# Side-chain substitutions in a minibinder for a phage head-tail joining protein

The target is a phage head-tail joining protein from Ligilactobacillus.

Target sequence: MRISAIDVGNIVKTLDEFDNTNTFIMREIPQTILESKKLPFAQITFLGNSPFDYASNFKRGELSESQIDIYVKDNKTGEKLTNSVEKALKNSDFEVYFTDFSTNYEYDFQVLRFRVRRYQIIK

Starting binder: SLLAMVVRRNIVNFINELLPVFKEPESKEVAQQLLDRLLEILEEEGPEVADAKYNKVLDAWIEAWNKYPDDKERERAALKEHKKILKEIQ

Here is the predicted structure of the unmutated complex.
């Protein structure tokens, strides 16, 4: 509920490319995974919750934010996975508010980065 | 080491930033004891051992989250497993 990273990680695991063995929710990517160069793999980071009220102020709410880091071999795979991730999130209550694509030069990976947020009513 | 710094960050972040999700005082108390003990293990046994035990704590929470639709049941299931882990690592 309030830990959006768990729900975000579960959405990522609905994609064919991801399962429990290559999706790392709120934890470090194992060194064996980094060294294996078995791509893709994903890391989900919980960024936190912030107070957030609408103008009406009838309900106490918060904005929950998480980051998705997806490691891929090349730009073509990155473009395909970007589309898949955005499609999966479109059918959820998460909004993608930041997208980036960069290179990790230490391991020569391409990294897709998404920041996502969801408004949540505190019950 | 770099691993030790990252493991410390993850342990601290889990407990201090995620603790408000727990509503029961006992859940908060067990979580605080796990934080304290994991940080001791980090210093005494090193970051690889501490990380493995942290992952057990995290996995118990994720499993409870995925298994139950109700937050009260999620918290109670996580508490049950966190108590077991705390006994194992004391």
């Amino acid at each position: 509920m309030r830990i959006s990273a768990i729900d975000v990680g579960n959405i990522v695991k609905t994609l064919d490319e991801f399962d429990n063995t290559n999706t790392f929710i709120m934890r470090e990517i194992p060194q064996t995974i980094l060294e294996s160069k078995k791509l893709p793999f994903a890391q989900i980071t919980f960024l936190g919750n912030s107070p957030f009220d609408y103008a009406s102020n009838f309900k106490r709410g918060e904005l929950s934010e998480s980051q998705i880091d997806i490691y891929v071999k090349d730009n073509k795979t990155g473009e395909k996975l970007t589309n898949s991730v955005e499609k999966a999130l479109k059918n959820s209550d998460f909004e993608v508010y930041f997208t980036d694509f960069s290179t990790n030069y230490e391991y020569d990976f391409q990294v897709l980065r998404f920041r996502v947020r969801r408004y949540q009513i505190i019950k | 080491s770099l691993l030790a710094m990252v493991v410390r960050r993850n342990i601290v972040n889990f407990i201090n930033e995620l603790l408000p999700v727990f509503k029961e005082p006992e859940s908060k108390e067990v979580a605080q004891q796990l934080l304290d003990r994991l940080l001791e293990i980090l210093e005494e046994e090193g970051p690889e051992v501490a990380d493995a035990k942290y992952n057990k704590v995290l996995d118990a929470w994720i499993e409870a989250w995925n298994k139950y639709p109700d937050d009260k049941e999620r918290e109670r299931a996580a508490l049950k497993e966190h108590k077991k882990i705390l006994k194992e690592i004391q």

All structures and substitution effects described here are computed predictions, not measurements.

## Asn66→Asp and Asp71→Glu

Compared with the starting design, our initial baseline, the mutant carrying Asn66→Asp and Asp71→Glu shows a loss of predicted affinity. In the baseline, Asn66 on binder helix 3 hydrogen-bonds to target Asn10, while Asp71 on helix 4 only grazes target Met1. The mutant cannot be placed reliably on the target, and the two effects cannot be separated. Neither substitution is kept.

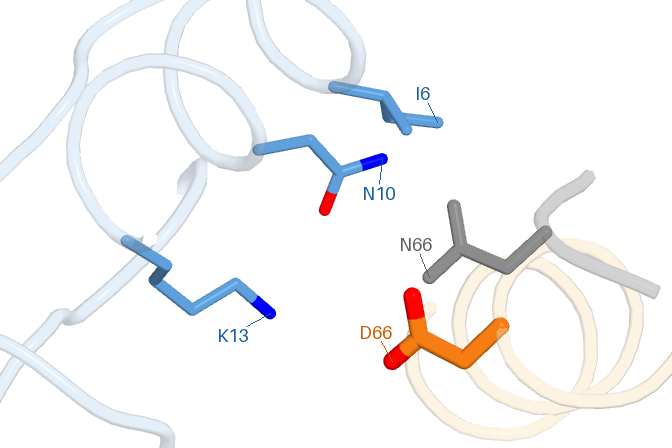
Asn66→Asp, with the old side chain in gray, the new one in orange, and target Ile6, Asn10 and Lys13 in blue. Only one of the repeated predictions is pictured each time, with dashes for its possible hydrogen bonds; the text goes by what most predictions agree on, which may be fewer bonds.

## Asp59→Glu

With Asp59→Glu, predicted binding comes out weaker than for the baseline. Asp59, on binder helix 3, forms a salt bridge with target Arg27, whereas the mutant has no dependable bound arrangement. Glutamate keeps the charge but is one methylene longer, which suggests that the bridge depends on reach as well as charge. Asp59 stays.

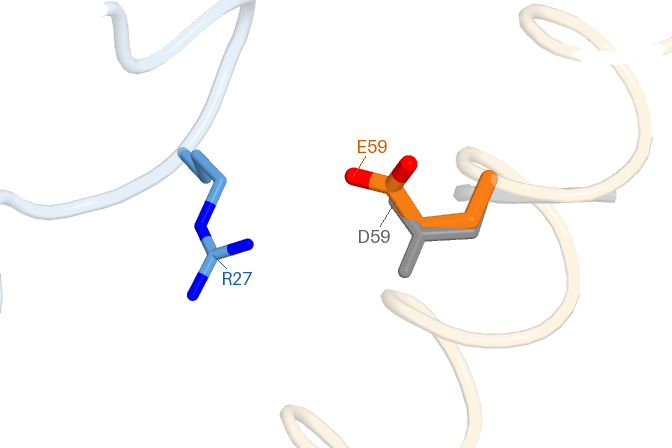
Asp59→Glu, shown with target Arg27.

## Asn66→Met

Swapped into the baseline, Asn66→Met impairs modelled binding. Methionine lacks the amide that hydrogen-bonds to target Asn10, and the binder's placement becomes uncertain. A flexible hydrophobic chain is probably a poor substitute for that polar pairing, and the substitution is dropped.

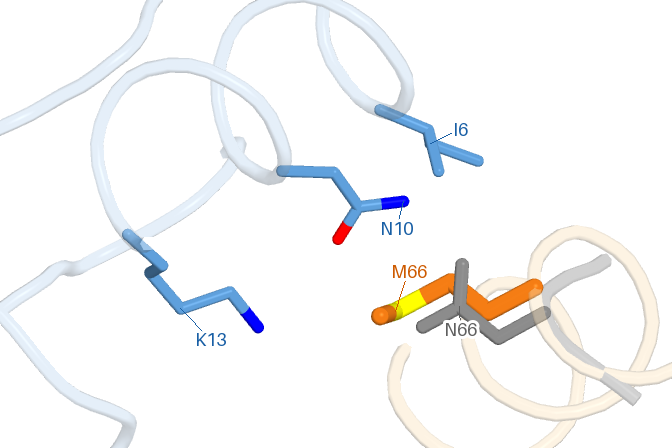
Asn66→Met laid onto the baseline's pose, with target Ile6, Asn10 and Lys13.

## Trp65→Arg

The short version for Trp65→Arg: worse predicted binding. Trp65, on binder helix 3, rests against target Met1 and Ile6 and hydrogen-bonds to target Asp7. Arginine could in principle pair with that aspartate, but no trustworthy complex emerges. Its charge may be unwelcome beside the hydrophobic residues. The baseline stands.

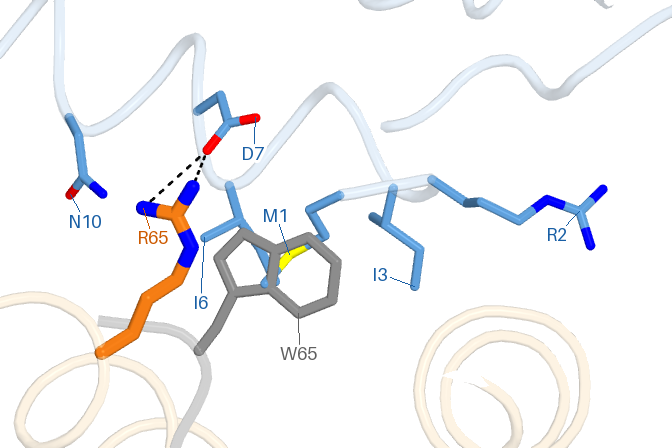
Trp65→Arg, with target Met1, Arg2, Ile3, Ile6, Asp7 and Asn10.

## Trp65→Ile

Following Trp65→Ile, the binder is expected to hold the target about as tightly as the baseline. Isoleucine keeps the contact with target Ile6 but gives up those with Met1 and Asp7. On helix 1, binder Phe14 settles against target Ile3 and Met26, while binder Leu18 leaves Ile3. The indole and its hydrogen bond thus seem dispensable, though the mutant is not carried forward.

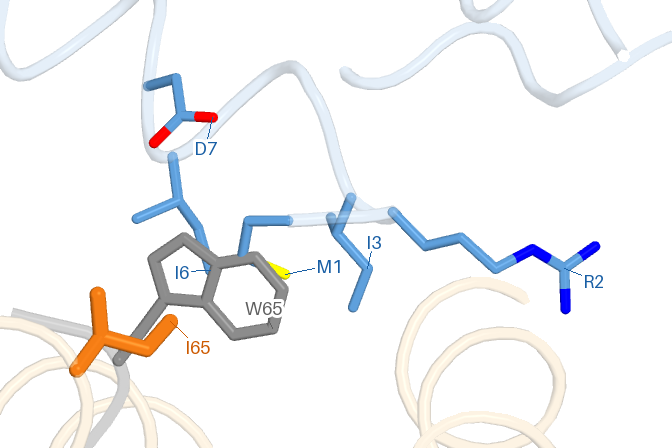
Trp65→Ile, with target Met1, Arg2, Ile3, Ile6 and Asp7.

## Asn66→Tyr

If the binder receives Asn66→Tyr, it is predicted to bind less strongly. Tyrosine can form hydrogen bonds, but its hydroxyl sits beyond a bulky ring, probably too far out to reproduce asparagine's bond to target Asn10. With no reliable mutant complex to inspect, this remains an inference. Asn66 is retained.

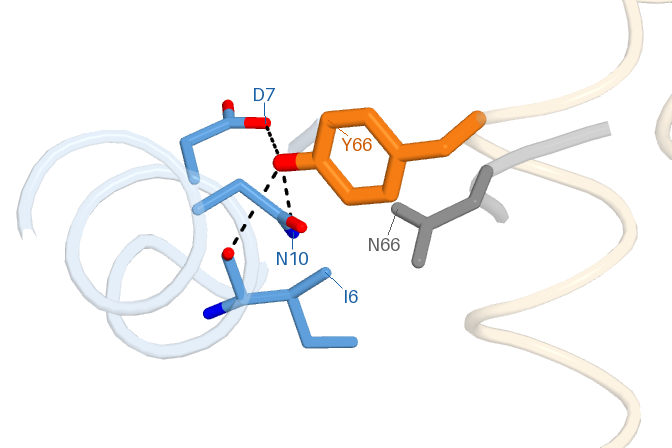
Asn66→Tyr, with target Ile6, Asp7 and Asn10.

## Pro20→Arg and Val21→Ser

In comparison to the baseline, the mutant carrying Pro20→Arg and Val21→Ser shows a large gain in predicted affinity. Both positions lie on binder helix 1. Pro20 has no lasting target contact, whereas Arg20 forms a salt bridge with target Glu62, despite the nearby positive charge of target Arg2. Val21 leans on target Ile3, while Ser21 only brushes target Arg2.

Elsewhere, binder Phe14 meets target Ile3 and Met26, binder Leu18 leaves Ile3, and binder Glu17 approaches the similarly charged target Glu62. The new bridge may help, as may removing a proline from a helix, but neither substitution can be credited alone. Both enter the new baseline.

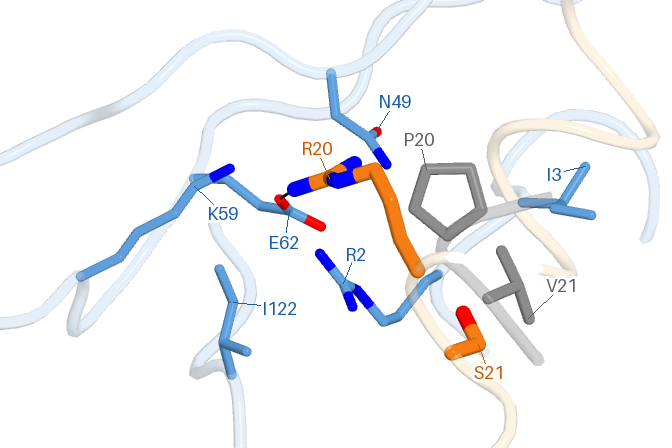
Pro20→Arg and Val21→Ser, with target residues including Arg2, Ile3 and Glu62.

## Arg20→Trp and Trp65→Ser

With Arg20→Trp and Trp65→Ser, computed binding comes out about equal to the baseline. Binder Trp20 loses the bridge to target Glu62 and finds no consistent partner. Binder Ser65 just skims target Ile6, where tryptophan also engages Met1 and Asp7. These losses do not explain the level result, although opposing effects could cancel. The baseline is unchanged.

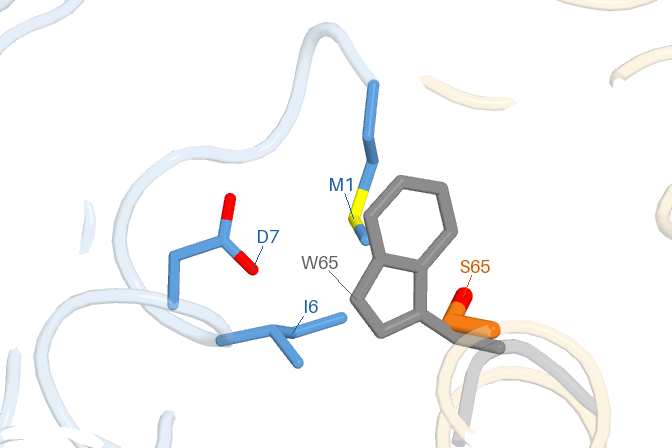
Trp65→Ser, with target Met1, Ile6 and Asp7.

## Arg9→Gln

Introduced into the baseline, Arg9→Gln does not appreciably alter predicted binding. Arg9, on binder helix 1, makes only glancing contact with target Thr45, and glutamine makes none that persists. Binder Glu17 also ceases to sit near target Glu62, without evident benefit. Position 9 appears peripheral, and the arginine stays.

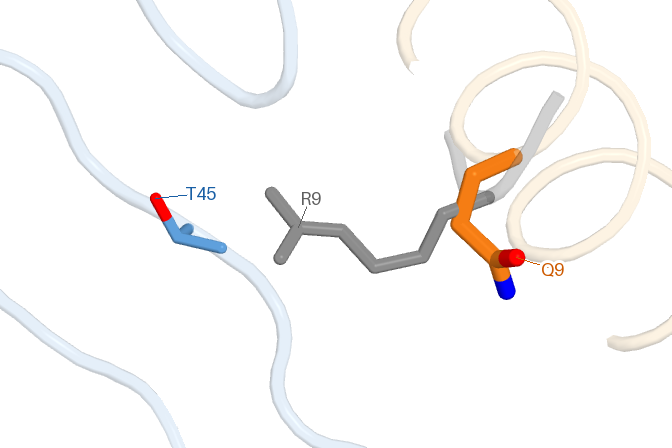
Arg9→Gln, shown with target Thr45.

## Trp65→Phe

The prediction for Trp65→Phe, in short: likely no change. Phenylalanine lies against target Arg2, Ile6 and Asp7, but loses the Met1 contact and cannot donate tryptophan's hydrogen bond to Asp7. Binder Arg74, on helix 4, comes near the like charge of target Arg2. As with isoleucine, the hydrogen bond appears to matter little. The substitution is not adopted.

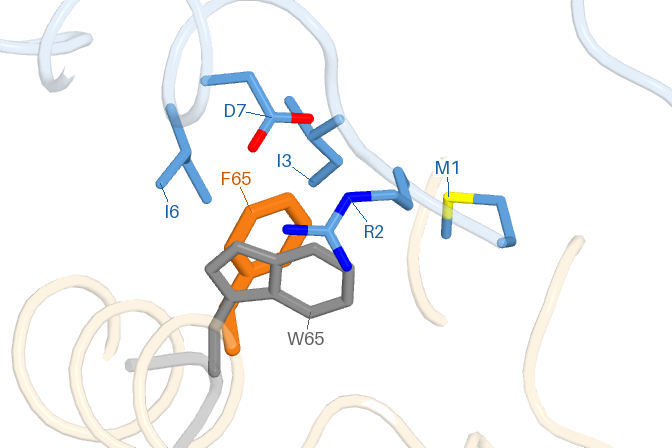
Trp65→Phe, with target Met1, Arg2, Ile3, Ile6 and Asp7.

## Arg20→Ile and Ile62→Tyr

Following Arg20→Ile and Ile62→Tyr, the binder is expected to bind far less tightly. In the baseline, Arg20 pairs with target Glu62, and Ile62 on binder helix 3 nestles against target Ile6. The mutant finds no convincing position on the target. Removing the charge, crowding an aliphatic contact with a ring, or both could be responsible. The pair is discarded.

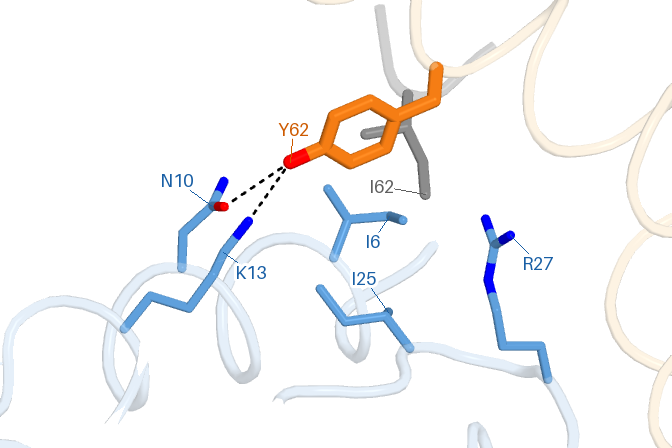
Ile62→Tyr, with target Ile6, Asn10, Lys13, Ile25 and Arg27.

## Val6→Met and Leu58→Tyr

If the binder takes on Val6→Met and Leu58→Tyr, it is predicted to bind much less strongly. Both positions keep their partners: residue 6 on helix 1 touches target Glu28, and residue 58 on helix 3 touches target Met26 and Arg27. Farther along, however, binder Trp65 loses its packing against target Ile6 and its hydrogen bond to Asp7, while binder Trp61 moves onto Ile6. The added bulk may shift how helix 3 sits, though neither substitution is tested alone. Both are dropped.

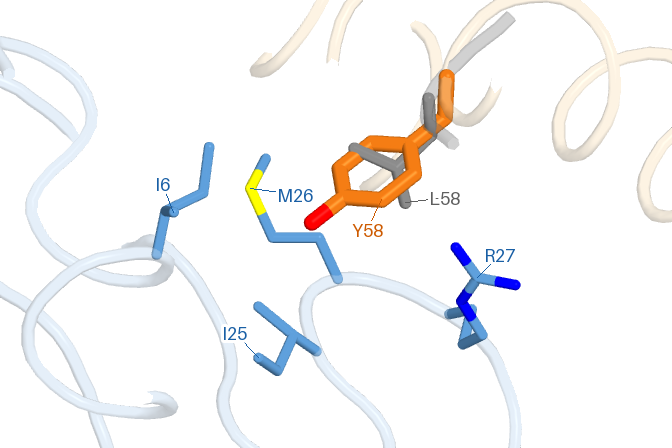
Leu58→Tyr, with target Ile6, Ile25, Met26 and Arg27.

## Trp65→Ser

Relative to the baseline, the mutant carrying only Trp65→Ser shows a large gain in computed affinity. Serine gives up tryptophan's contacts with target Met1 and Asp7, still touches Ile6, and makes a backbone hydrogen bond with target Arg2. Binder Ile62 now reaches target Ile25, and binder Asp71 hydrogen-bonds to the backbone of target Met1, although binder Arg74 nears the positive target Arg2. A small polar residue may let its neighbors fit more closely. This mutant becomes the baseline.

The earlier mutant combining Ser65 with Trp20 differs from this one only at position 20. Replacing Arg20 with tryptophan therefore appears to mask serine's benefit, which shows how a neutral pair can hide a useful substitution.

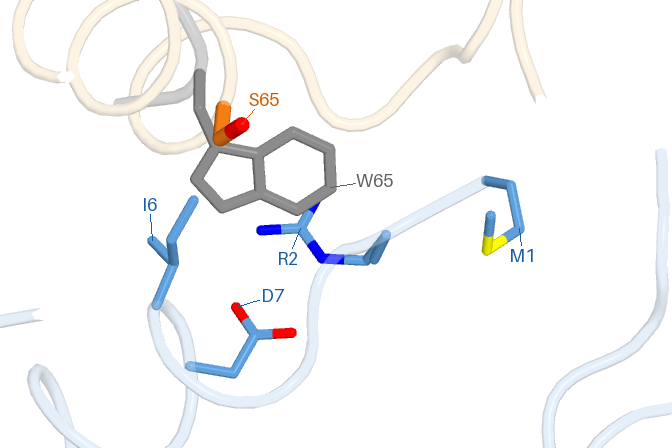
Trp65→Ser, with target Met1, Arg2, Ile6 and Asp7.

## Ser65→Val and Asn66→Asp

With Ser65→Val and Asn66→Asp, modelled binding comes out far weaker than for the baseline. Neither new residue holds a stable contact, so their links to target Arg2, Ile6 and Asn10 disappear, and binder Ile62 leaves target Ile25. New contacts from binder Leu3 to target Glu28 and from binder Asn13 to the backbone of target Phe46 evidently do not compensate. The result fits the other Asn66 replacements, but valine may contribute too. Neither is kept.

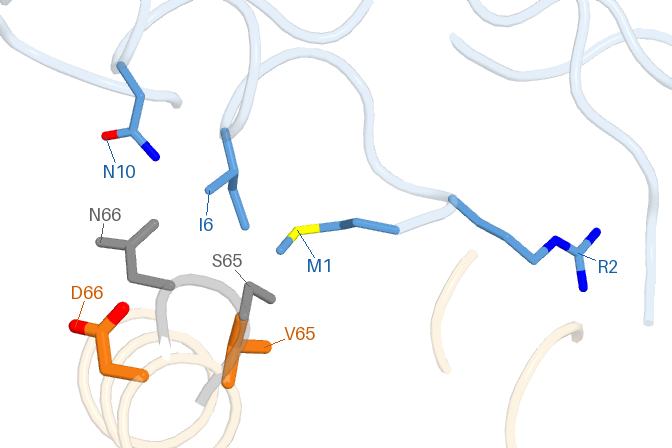
Ser65→Val and Asn66→Asp, with target Met1, Arg2, Ile6 and Asn10.

## Phe14→Trp

Placed in the baseline, Phe14→Trp severely impairs predicted binding. Either ring on helix 1 sits against target Ile3 and Met26. With tryptophan, however, binder Asn10 loses its hydrogen bond to target Glu28, and binder Glu17 withdraws from target Ile3 and Glu62. The larger ring may prop the helix away from the surface. Phe14 stays.

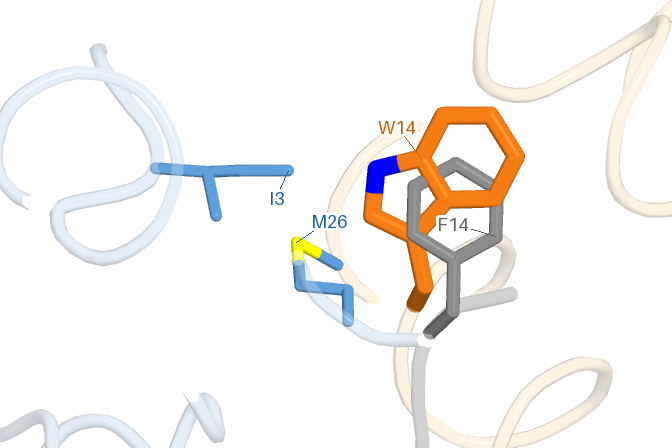
Phe14→Trp, with target Ile3 and Met26.

## Val6→Arg

If the binder is given Val6→Arg, it is expected to bind more strongly. Valine on helix 1 touches target Glu28 but offers nothing to its charge. Arginine preserves the packing and adds a salt bridge, and binder Leu3 also closes on that glutamate. Charge complementarity is the likely reason for the gain, and the substitution is kept.

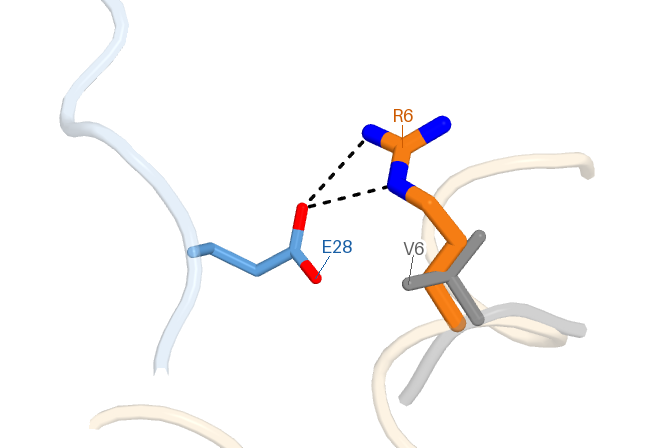
Val6→Arg, shown with target Glu28.

## The final design and what the target favors

The best design overall carries Val6→Arg, Pro20→Arg, Val21→Ser and Trp65→Ser. Its interface is modelled with confidence, and its predicted binding is far better than that of the start.

Final sequence: SLLAMRVRRNIVNFINELLRSFKEPESKEVAQQLLDRLLEILEEEGPEVADAKYNKVLDAWIEASNKYPDDKERERAALKEHKKILKEIQ

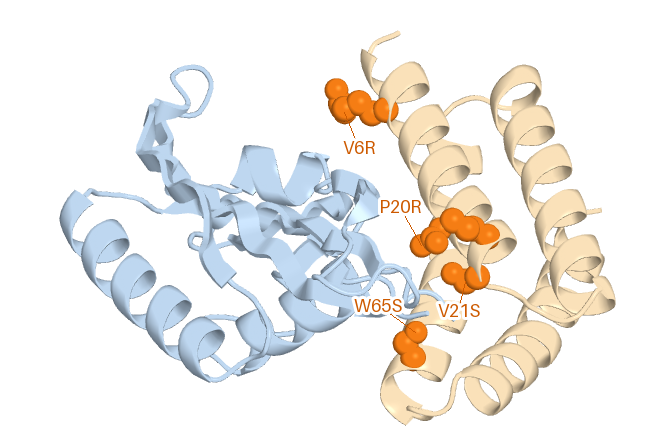
The final complex, with the target in pale blue, the binder in pale orange, and side chains that differ from the start as orange spheres.

On binder helix 1, the predictions favor arginines at positions 6 and 20, facing target Glu28 and Glu62. Between them, phenylalanine at 14 covers the hydrophobic target residues Ile3 and Met26. Binder Ser21 touches target Met1, though its own contribution is unresolved.

On helix 3, they favor keeping aspartate at 59 for target Arg27 and asparagine at 66 for target Asn10, with a small serine at 65 beside target Arg2 and Ile6. Binder Leu58 and Ile62 supply aliphatic packing against target Ile6 and the stretch from Ile25 to Arg27.

The predictions disfavor tryptophan at binder positions 14 and 20, glutamate at 59, arginine at 65, and methionine or tyrosine at 66. Tyrosine at 58 or 62 and aspartate at 66 are also suspect, although each appears only in a double mutant. Overall, the modelled target rewards matched charges and closely fitting side chains more than added bulk.